# Gripping an exposed strand with a nanobody

A strand at a protein's surface poses a double problem. Its polar backbone needs hydrogen-bond partners, while the greasy side chains around it need cover from water. Here the strand belongs to a glycerophosphoryl diester phosphodiesterase from Flavobacteriaceae, possibly just one domain of it, and the binder is a nanobody.

Target: MNQLDFKPQIYGANFKLIENKTTVDSLRDLNIKLIPWTVNNEEDIKRMIELQVDGIITDYPERVLNLLD

Starting nanobody: QVQLQESGGGLVQAGGSLRLSCAASGSISSINFMGWYRQAPGKEREFVAGIYKDGSIDYADSVKGRFTISRDNAKNTVYLQMNSLKPEDTAVYYCAVADGFMVFLRTGTIELIDYWGQGTQVTVSS

The predicted pose of the binder on its target:
């Protein structure tokens, strides 16, 4: 039964507004991808990864990849 | 998020000149590229000229020697000086800016984020 299949939505929010994992989990439960912007500082990137956001908008993609490994 | 405001198009006789400008505003962090593309009726959009973050400049062969791209970094504005215009230069000219990357954490996939203006018409009469 696929009567209400939806393409996942992307929510681009200023990363400073994302304060806790409960918010992230609530969006994920609604099938909404959370991809904050613009996250350039490695400390902020680590915090977004720890909060398990779906993606990161950044000027330094290599910093993000390095912190995932 | 980046907003682009284009200006400078219009009607001009062959051999004439026009100067296009495009100002980028909004949540600008690091502009990797600013440039111009054009699309003539019935044709694909094609590259015209661009300036990269390192200051290097590239031109399509069809406009080399006639068009000059420049940038004012303080205003985040790119200009296209178009001289010796020909009827085949007639097109809608689009400003394009590349600013930032989207990194998907589950896959490690990276997408370049680009922004486009609404376009400005340039018409060169013979």
């Amino acid at each position: 039964m696929n009567q209400l299949d939806f393409k996942p939505q992307i929510y681009g929010a200023n990363f400073k507004l994302i304060e806790n994992k409960t918010t992230v989990d609530s969006l994920r439960d609604l099938n909404i991808k959370l991809i904050p912007w613009t996250v350039n500082n490695e400390e902020d990137i680590k915090r977004m990864i720890e909060l398990q956001v779906d993606g990161i908008i950044t000027d330094y993609p290599e910093r993000v990849l390095n912190l995932l490994d | 998020q980046v907003q682009l405001q284009e200006s400078g198009g219009g009607l001009v006789q062959a051999g004439g000149s026009l100067r296009l400008s495009c100002a980028a505003s909004g949540s600008i962090s690091s502009i990797n590229f600013m440039g111009w593309y054009r699309q003539a009726p019935g044709k694909e959009r094609e590259f015209v000229a661009g300036i990269y973050k390192d200051g290097s400049i590239d031109y399509a062969d069809s406009v080399k020697g006639r068009f000059t791209i420049s940038r004012d970094n303080a205003k985040n504005t790119v200009y296209l000086q178009m001289n010796s215009l020909k009827p085949e230069d007639t097109a809608v000219y689009y400003c394009a800016v590349a600013d930032g990357f989207m990194v998907f954490l589950r896959t490690g996939t990276i997408e370049l984020i680009d922004y486009w203006g609404q376009g400005t018409q340039v018409t060169v009469s013979s």

Numbering runs sequentially along each chain, not by an antibody scheme. All structures and binding changes are computed, reflecting how a model judges each mutant's interface rather than any measurement.

Initially, the binder's CDR3 loop lies along the strand, with Phe101, Val103 and Leu105 bonding backbone to backbone with the target's Thr58, Ile56 and Asp54, respectively. Every edit below is to the binder.

## G108W

G108W yields a looser predicted binder than the starting design. Gly108, in CDR3, only grazes the target's Leu65, and the mutant has no reliable pose. Tryptophan's bulk may suit this spot poorly.

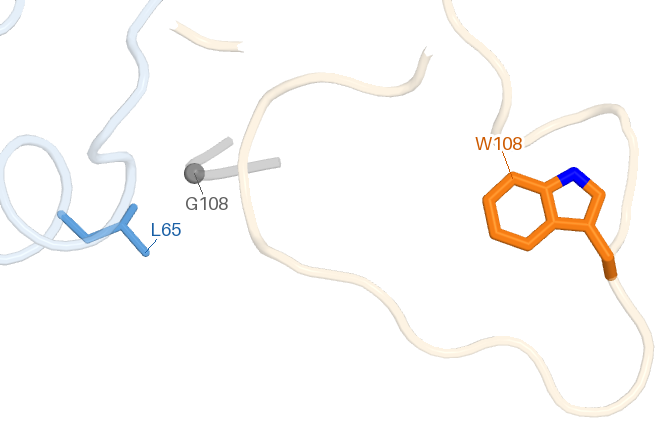
G108W overlaid on the earlier pose near Leu65, with the old side chain gray, the new one orange and target residues blue. Each close-up shows one of several predicted models, with close polar atoms joined by dashes; the discussion ignores those that don't recur across predictions.

## S30I + G100D + L105I

Should S30I + G100D + L105I be adopted, the target is expected to be held more weakly. No dependable pose emerges. Aspartate at binder position 100 could repel the target's Asp59, which Ser30 in CDR1 also touches. Isoleucine might also fit poorly where Leu105 nestles among the target's Ile49, Val53, Ile56 and Leu68.

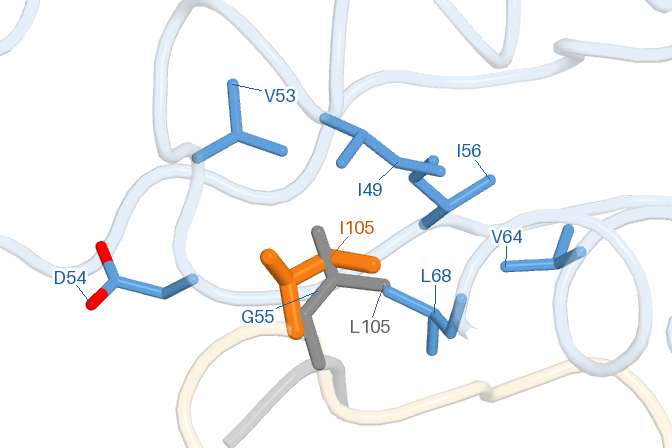
L105I among target residues including Ile49, Val53, Ile56 and Leu68.

## F101Y + M102L + I113V

F101Y + M102L + I113V improves predicted affinity. The binder's Tyr101 keeps the backbone bond to the target's Thr58, Leu102 adds the target's Gly55 to its Ile35 and Ile57 contacts, and Val113 still meets that Ile57. These conservative swaps may refine the fit, though none can be credited alone. All three carry forward.

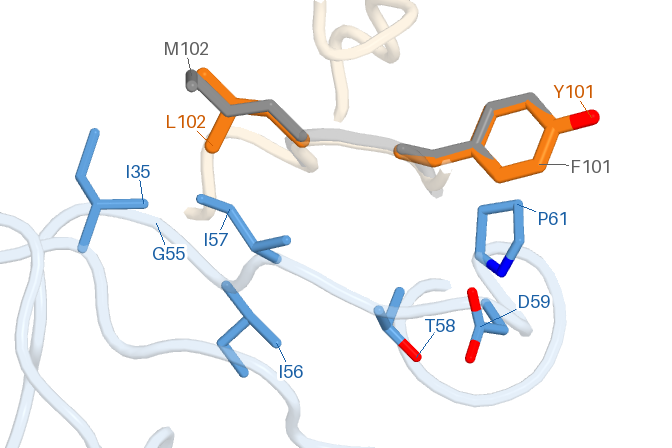
F101Y and M102L beside the target's Ile35, Gly55, Ile57 and Thr58.

## G100P + I110V + D114E

The predicted effect of G100P + I110V + D114E is much stronger binding. The new residues hardly touch the target, and Val110 gives up isoleucine's contacts with the target's Pro61 and Leu65. Instead the pose shifts, bringing Tyr52 and Ser56 of the binder's CDR2 onto that Leu65. Proline may stiffen CDR3 helpfully, but its effect is not isolated. The trio joins the best design so far.

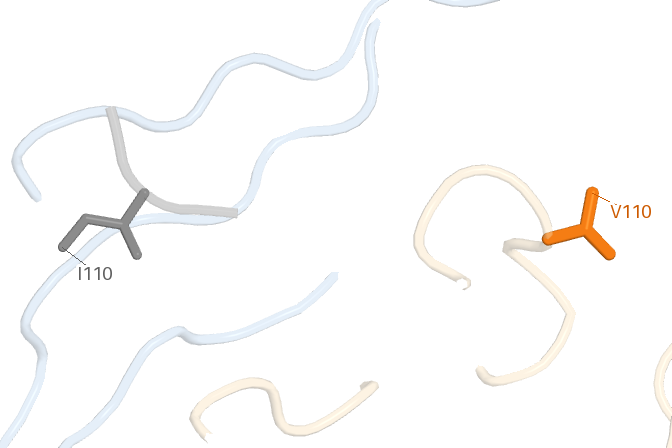
I110V, with the old binder overlaid on the new pose and no target residue close enough to show.

## Y101N + T109P + E111N

With Y101N + T109P + E111N, modelled binding is far weaker than for the best design so far. The binder's Asn101 adds a hydrogen bond to the target's Thr58 backbone, and Pro109 still touches the target's Lys33. But Asn111 loses the target's Pro8, and CDR2's Ser56 leaves the target's Leu65. The extra bond apparently cannot offset the lost ring and packing.

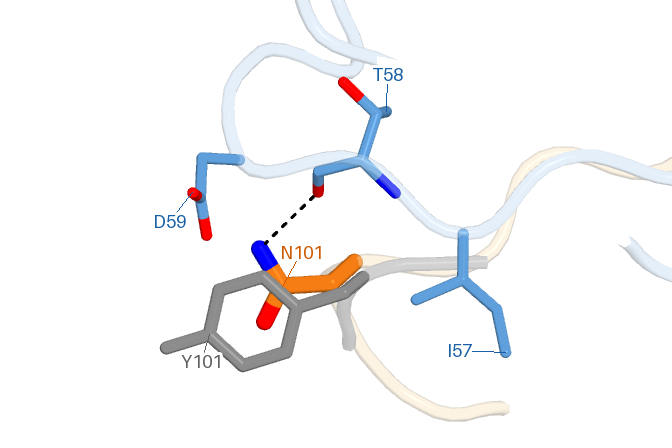
Y101N beside the target's Ile57, Thr58 and Asp59.

## L102F + L105Y + L112M

With L102F + L105Y + L112M installed, the binder is predicted to be greatly inferior, and its placement becomes uncertain. The original leucines cover hydrophobic target surface: Leu102 at Ile57, Leu105 around Ile56, and Leu112 at Ile10 and Ile35. Aromatic rings may be too large for the first two sites.

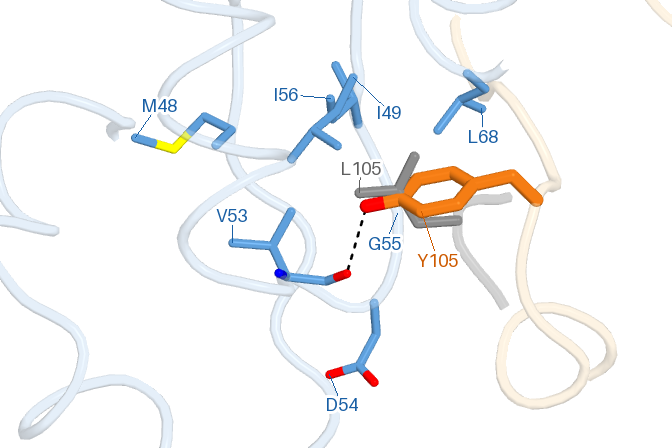
L105Y among target residues including Ile49, Val53, Ile56 and Leu68.

## Y101F + R106E + L112R

Y101F + R106E + L112R yields a much looser binder in the model. Glutamate at binder position 106 removes a like-charge pairing with the target's Arg28, but loses the backbone bond to the target's acidic Asp54. Arg112 abandons the target's Ile10 and Ile35, plausibly poor company for a charge. Phe101 keeps its backbone bond, but the pose shifts and CDR2 leaves the target's Leu65.

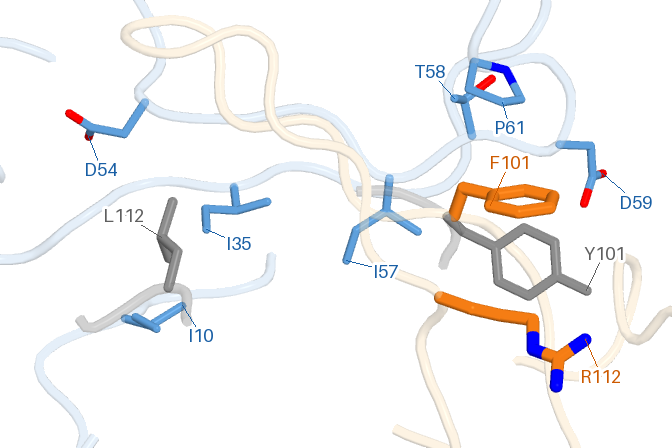
Y101F and L112R with the target's Ile10, Ile35, Thr58 and Pro61.

## Y52W + L102Y + V103Q

Should Y52W + L102Y + V103Q be adopted, a far weaker hold is predicted, without a trustworthy pose. The binder's Val103 normally rests against the target's Pro61, Val64 and Leu65, a nonpolar patch unlikely to welcome glutamine. The larger side chains at 52 and 102 could also crowd the interface.

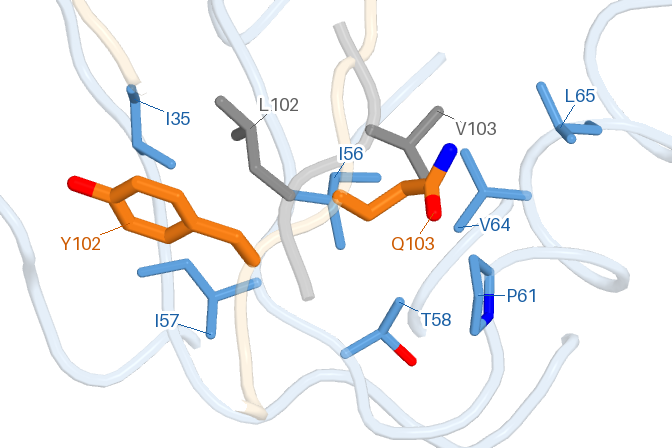
V103Q and L102Y near the target's Ile57, Pro61, Val64 and Leu65.

## G108R

G108R improves predicted affinity and is kept. Neither glycine nor arginine makes steady target contact here, but the neighbors rearrange. The binder's Thr107 gains a backbone bond to the target's Asp54 and touches its Lys33, Arg106 reaches the target's Gln52, and Leu105 loses some packing. The benefit seems indirect, perhaps through loop shape. Tryptophan's earlier result, in a different background, suggests that replacing glycine is not enough.

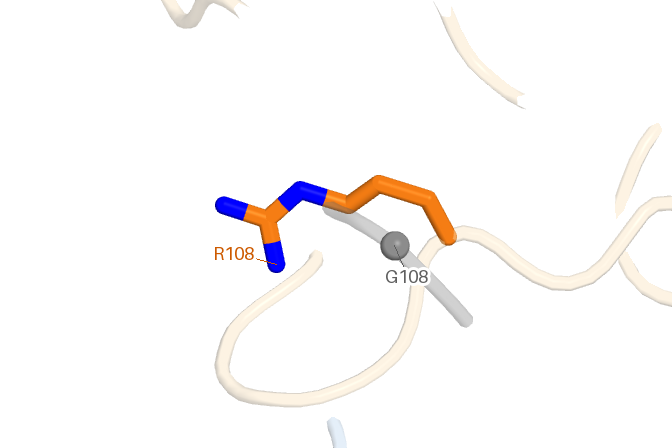
G108R, with no target residue close enough to show.

## N32K + F104Y + L105V

The expected effect of N32K + F104Y + L105V is much weaker binding. The binder's Lys32 makes no steady contact, and Tyr104 only brushes the target. Val105 keeps its backbone bond and reaches the target's Ile49 and Val53, but loses Leu68. Meanwhile the binder's Leu102 leaves the target's Ile57, and the binder's own Asp54 approaches the target's Glu62, a possible source of repulsion.

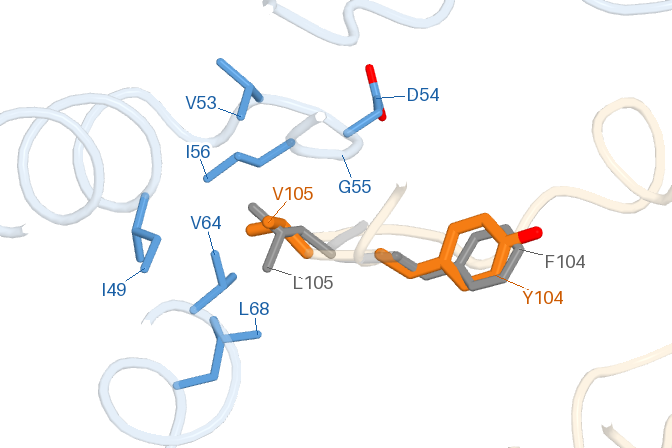
L105V and F104Y near the target's Ile49, Val53, Ile56 and Leu68.

## V103A + E111Y + L112S

V103A + E111Y + L112S is computed to bind far more weakly than the best design so far, with no convincing pose. Alanine offers less surface to the target's Val64 and Leu65, while the other edits replace both residues covering the target's Ile10. Lost hydrophobic cover is a plausible cause.

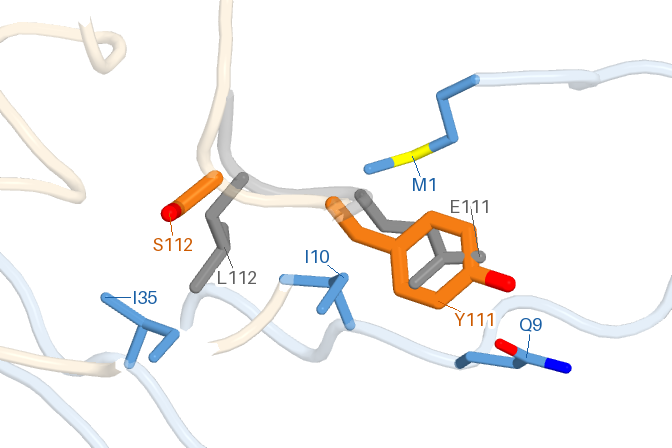
E111Y and L112S overlaid on the earlier pose, near the target's Ile10 and Ile35.

## Y101F + L102I + T107M

With Y101F + L102I + T107M installed, the model expects a markedly inferior binder. Positions 101 and 102 keep most of their contacts, but Met107 loses threonine's contact with the target's Lys33 and its backbone bond to the target's Asp54. Fraying at this end of the loop may be responsible, though the other edits could contribute.

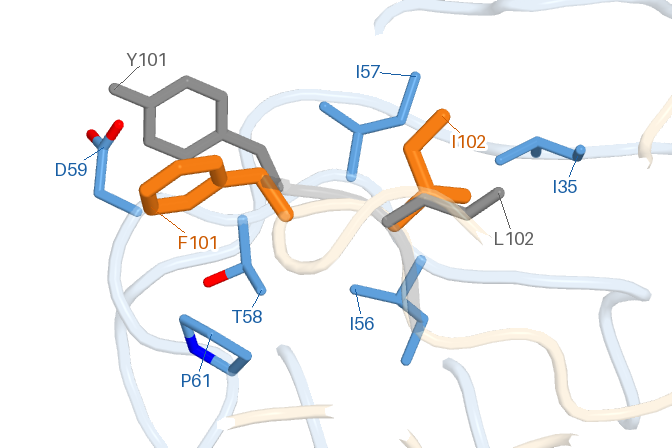
Y101F and L102I beside the target's Ile57, Thr58 and Asp59.

## N32S + V103L + L112P

N32S + V103L + L112P yields a far looser predicted binder that cannot be placed reliably. The binder's Asn32 barely reaches the target, so the other edits are likelier causes. Leucine may overfill valine's niche by the target's Val64, and proline could distort the loop over the target's Ile10.

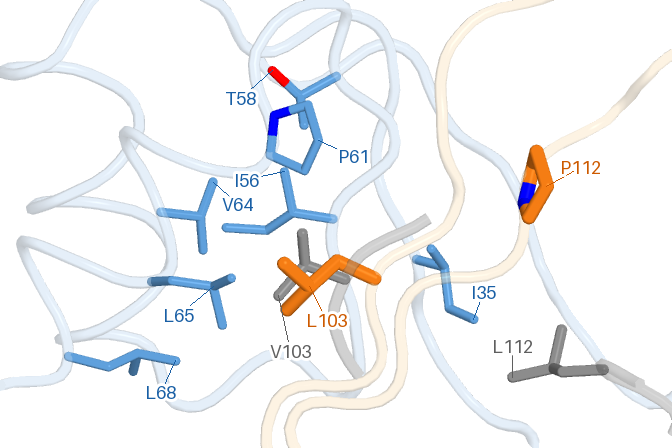
V103L and L112P with target residues including Ile35, Val64 and Leu65.

## Y52F + T107R + T109M

Should Y52F + T107R + T109M be adopted, the modelled grip is much weaker and the pose unresolved. Arginine at binder position 107 would bring positive charge near the target's Lys33, while Thr109 has little contact to lose. The residue facing the target's Leu65 also changes, so the cause is unclear.

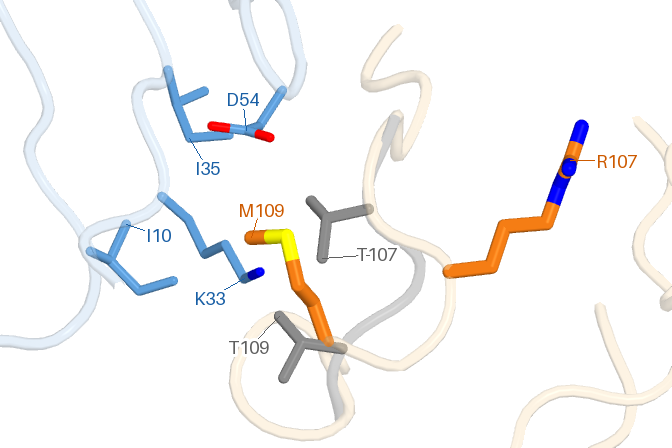
T107R and T109M overlaid on the earlier pose, near the target's Ile10, Lys33 and Asp54.

## S56T + P100H + Y101L

S56T + P100H + Y101L sharply weakens predicted affinity, leaving no credible pose. The edits enlarge the CDR2 serine against the target's Leu65, remove proline's backbone restraint and take the ring away from the target's Thr58 and Asp59. Any of these could matter.

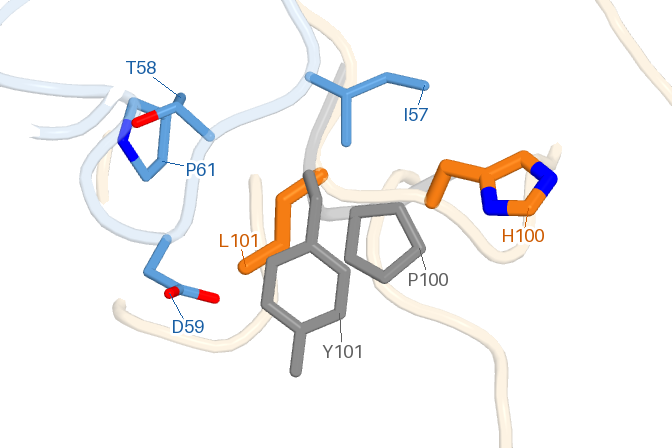
Y101L and P100H near the target's Thr58, Asp59 and Pro61.

## L102M + L112P + E114D

The predicted effect of L102M + L112P + E114D is far weaker binding, again without a settled pose. Two edits restore starting residues, including methionine at the position facing the target's Ile57. Proline in place of the leucine on the target's Ile10 is a natural suspect, but is never tested alone.

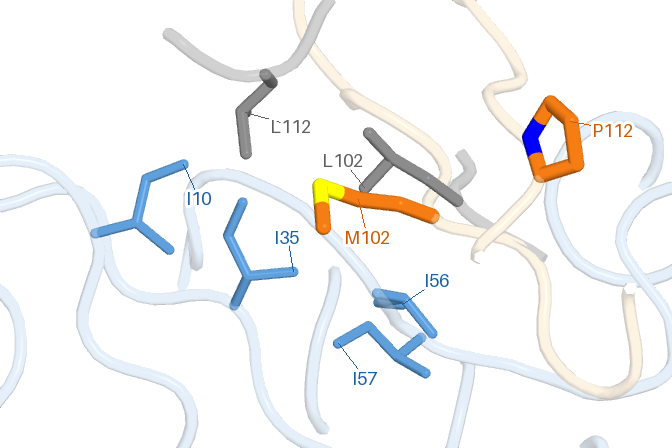
L102M and L112P with the target's Ile10, Ile35 and Ile57.

## Y52F

Y52F is computed to bind much more weakly than the best design so far. Phenylalanine touches the target's Leu65 just as tyrosine does, so the contacts do not explain the drop. Because only the hydroxyl is removed, that group appears important, in a role that remains unknown.

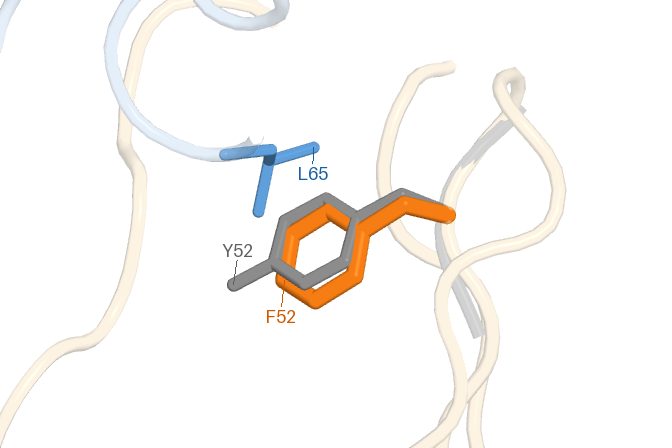
Y52F beside the target's Leu65.

## Y52V

With Y52V installed, the predicted binder is far inferior and has no clear pose. Valine lacks both the hydroxyl and the ring that reaches the target's Leu65. Together with phenylalanine's result, this suggests that hydrophobicity alone is insufficient here.

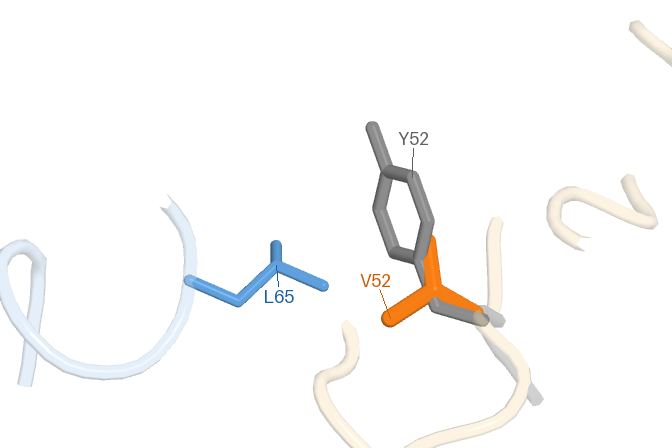
Y52V overlaid on the earlier pose, near the target's Leu65.

## What this target wants

The best design overall carries G100P + F101Y + M102L + G108R + I110V + I113V + D114E. It is predicted to bind far better than the start, with a confidently modelled interface.

Its sequence: QVQLQESGGGLVQAGGSLRLSCAASGSISSINFMGWYRQAPGKEREFVAGIYKDGSIDYADSVKGRFTISRDNAKNTVYLQMNSLKPEDTAVYYCAVADPYLVFLRTRTVELVEYWGQGTQVTVSS

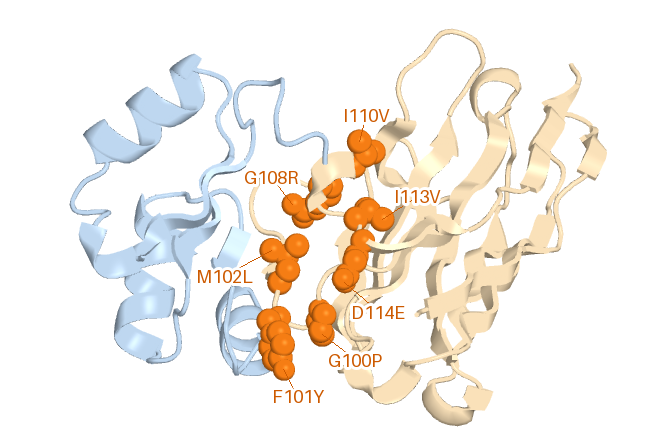
The whole complex, with the target pale blue, the binder pale orange and side chains that differ from the start as orange spheres.

The predictions favor a CDR3 that pairs its backbone with the target's: Tyr101 with Thr58, Val103 with Ile56, and Leu105, Arg106 and Thr107 with Asp54. Around these bonds they favor moderately sized aliphatic side chains, with the binder's Leu102 on the target's Ile57, Val103 on Pro61, Val64 and Leu65, Leu105 on Ile56 and Leu68, and Leu112, alongside Glu111, on Ile10. In CDR2, tyrosine at 52 and a small serine at 56 cover the target's Leu65.

Single edits give the clearest guidance: the predictions favor keeping the binder's Tyr52, hydroxyl included, and placing arginine at 108. Combined edits suggest, less firmly, keeping Pro100, Tyr101 and Thr107, and avoiding aromatic bulk at 102 and 105, changes of size or polarity at 103, and polar residues or proline at 112.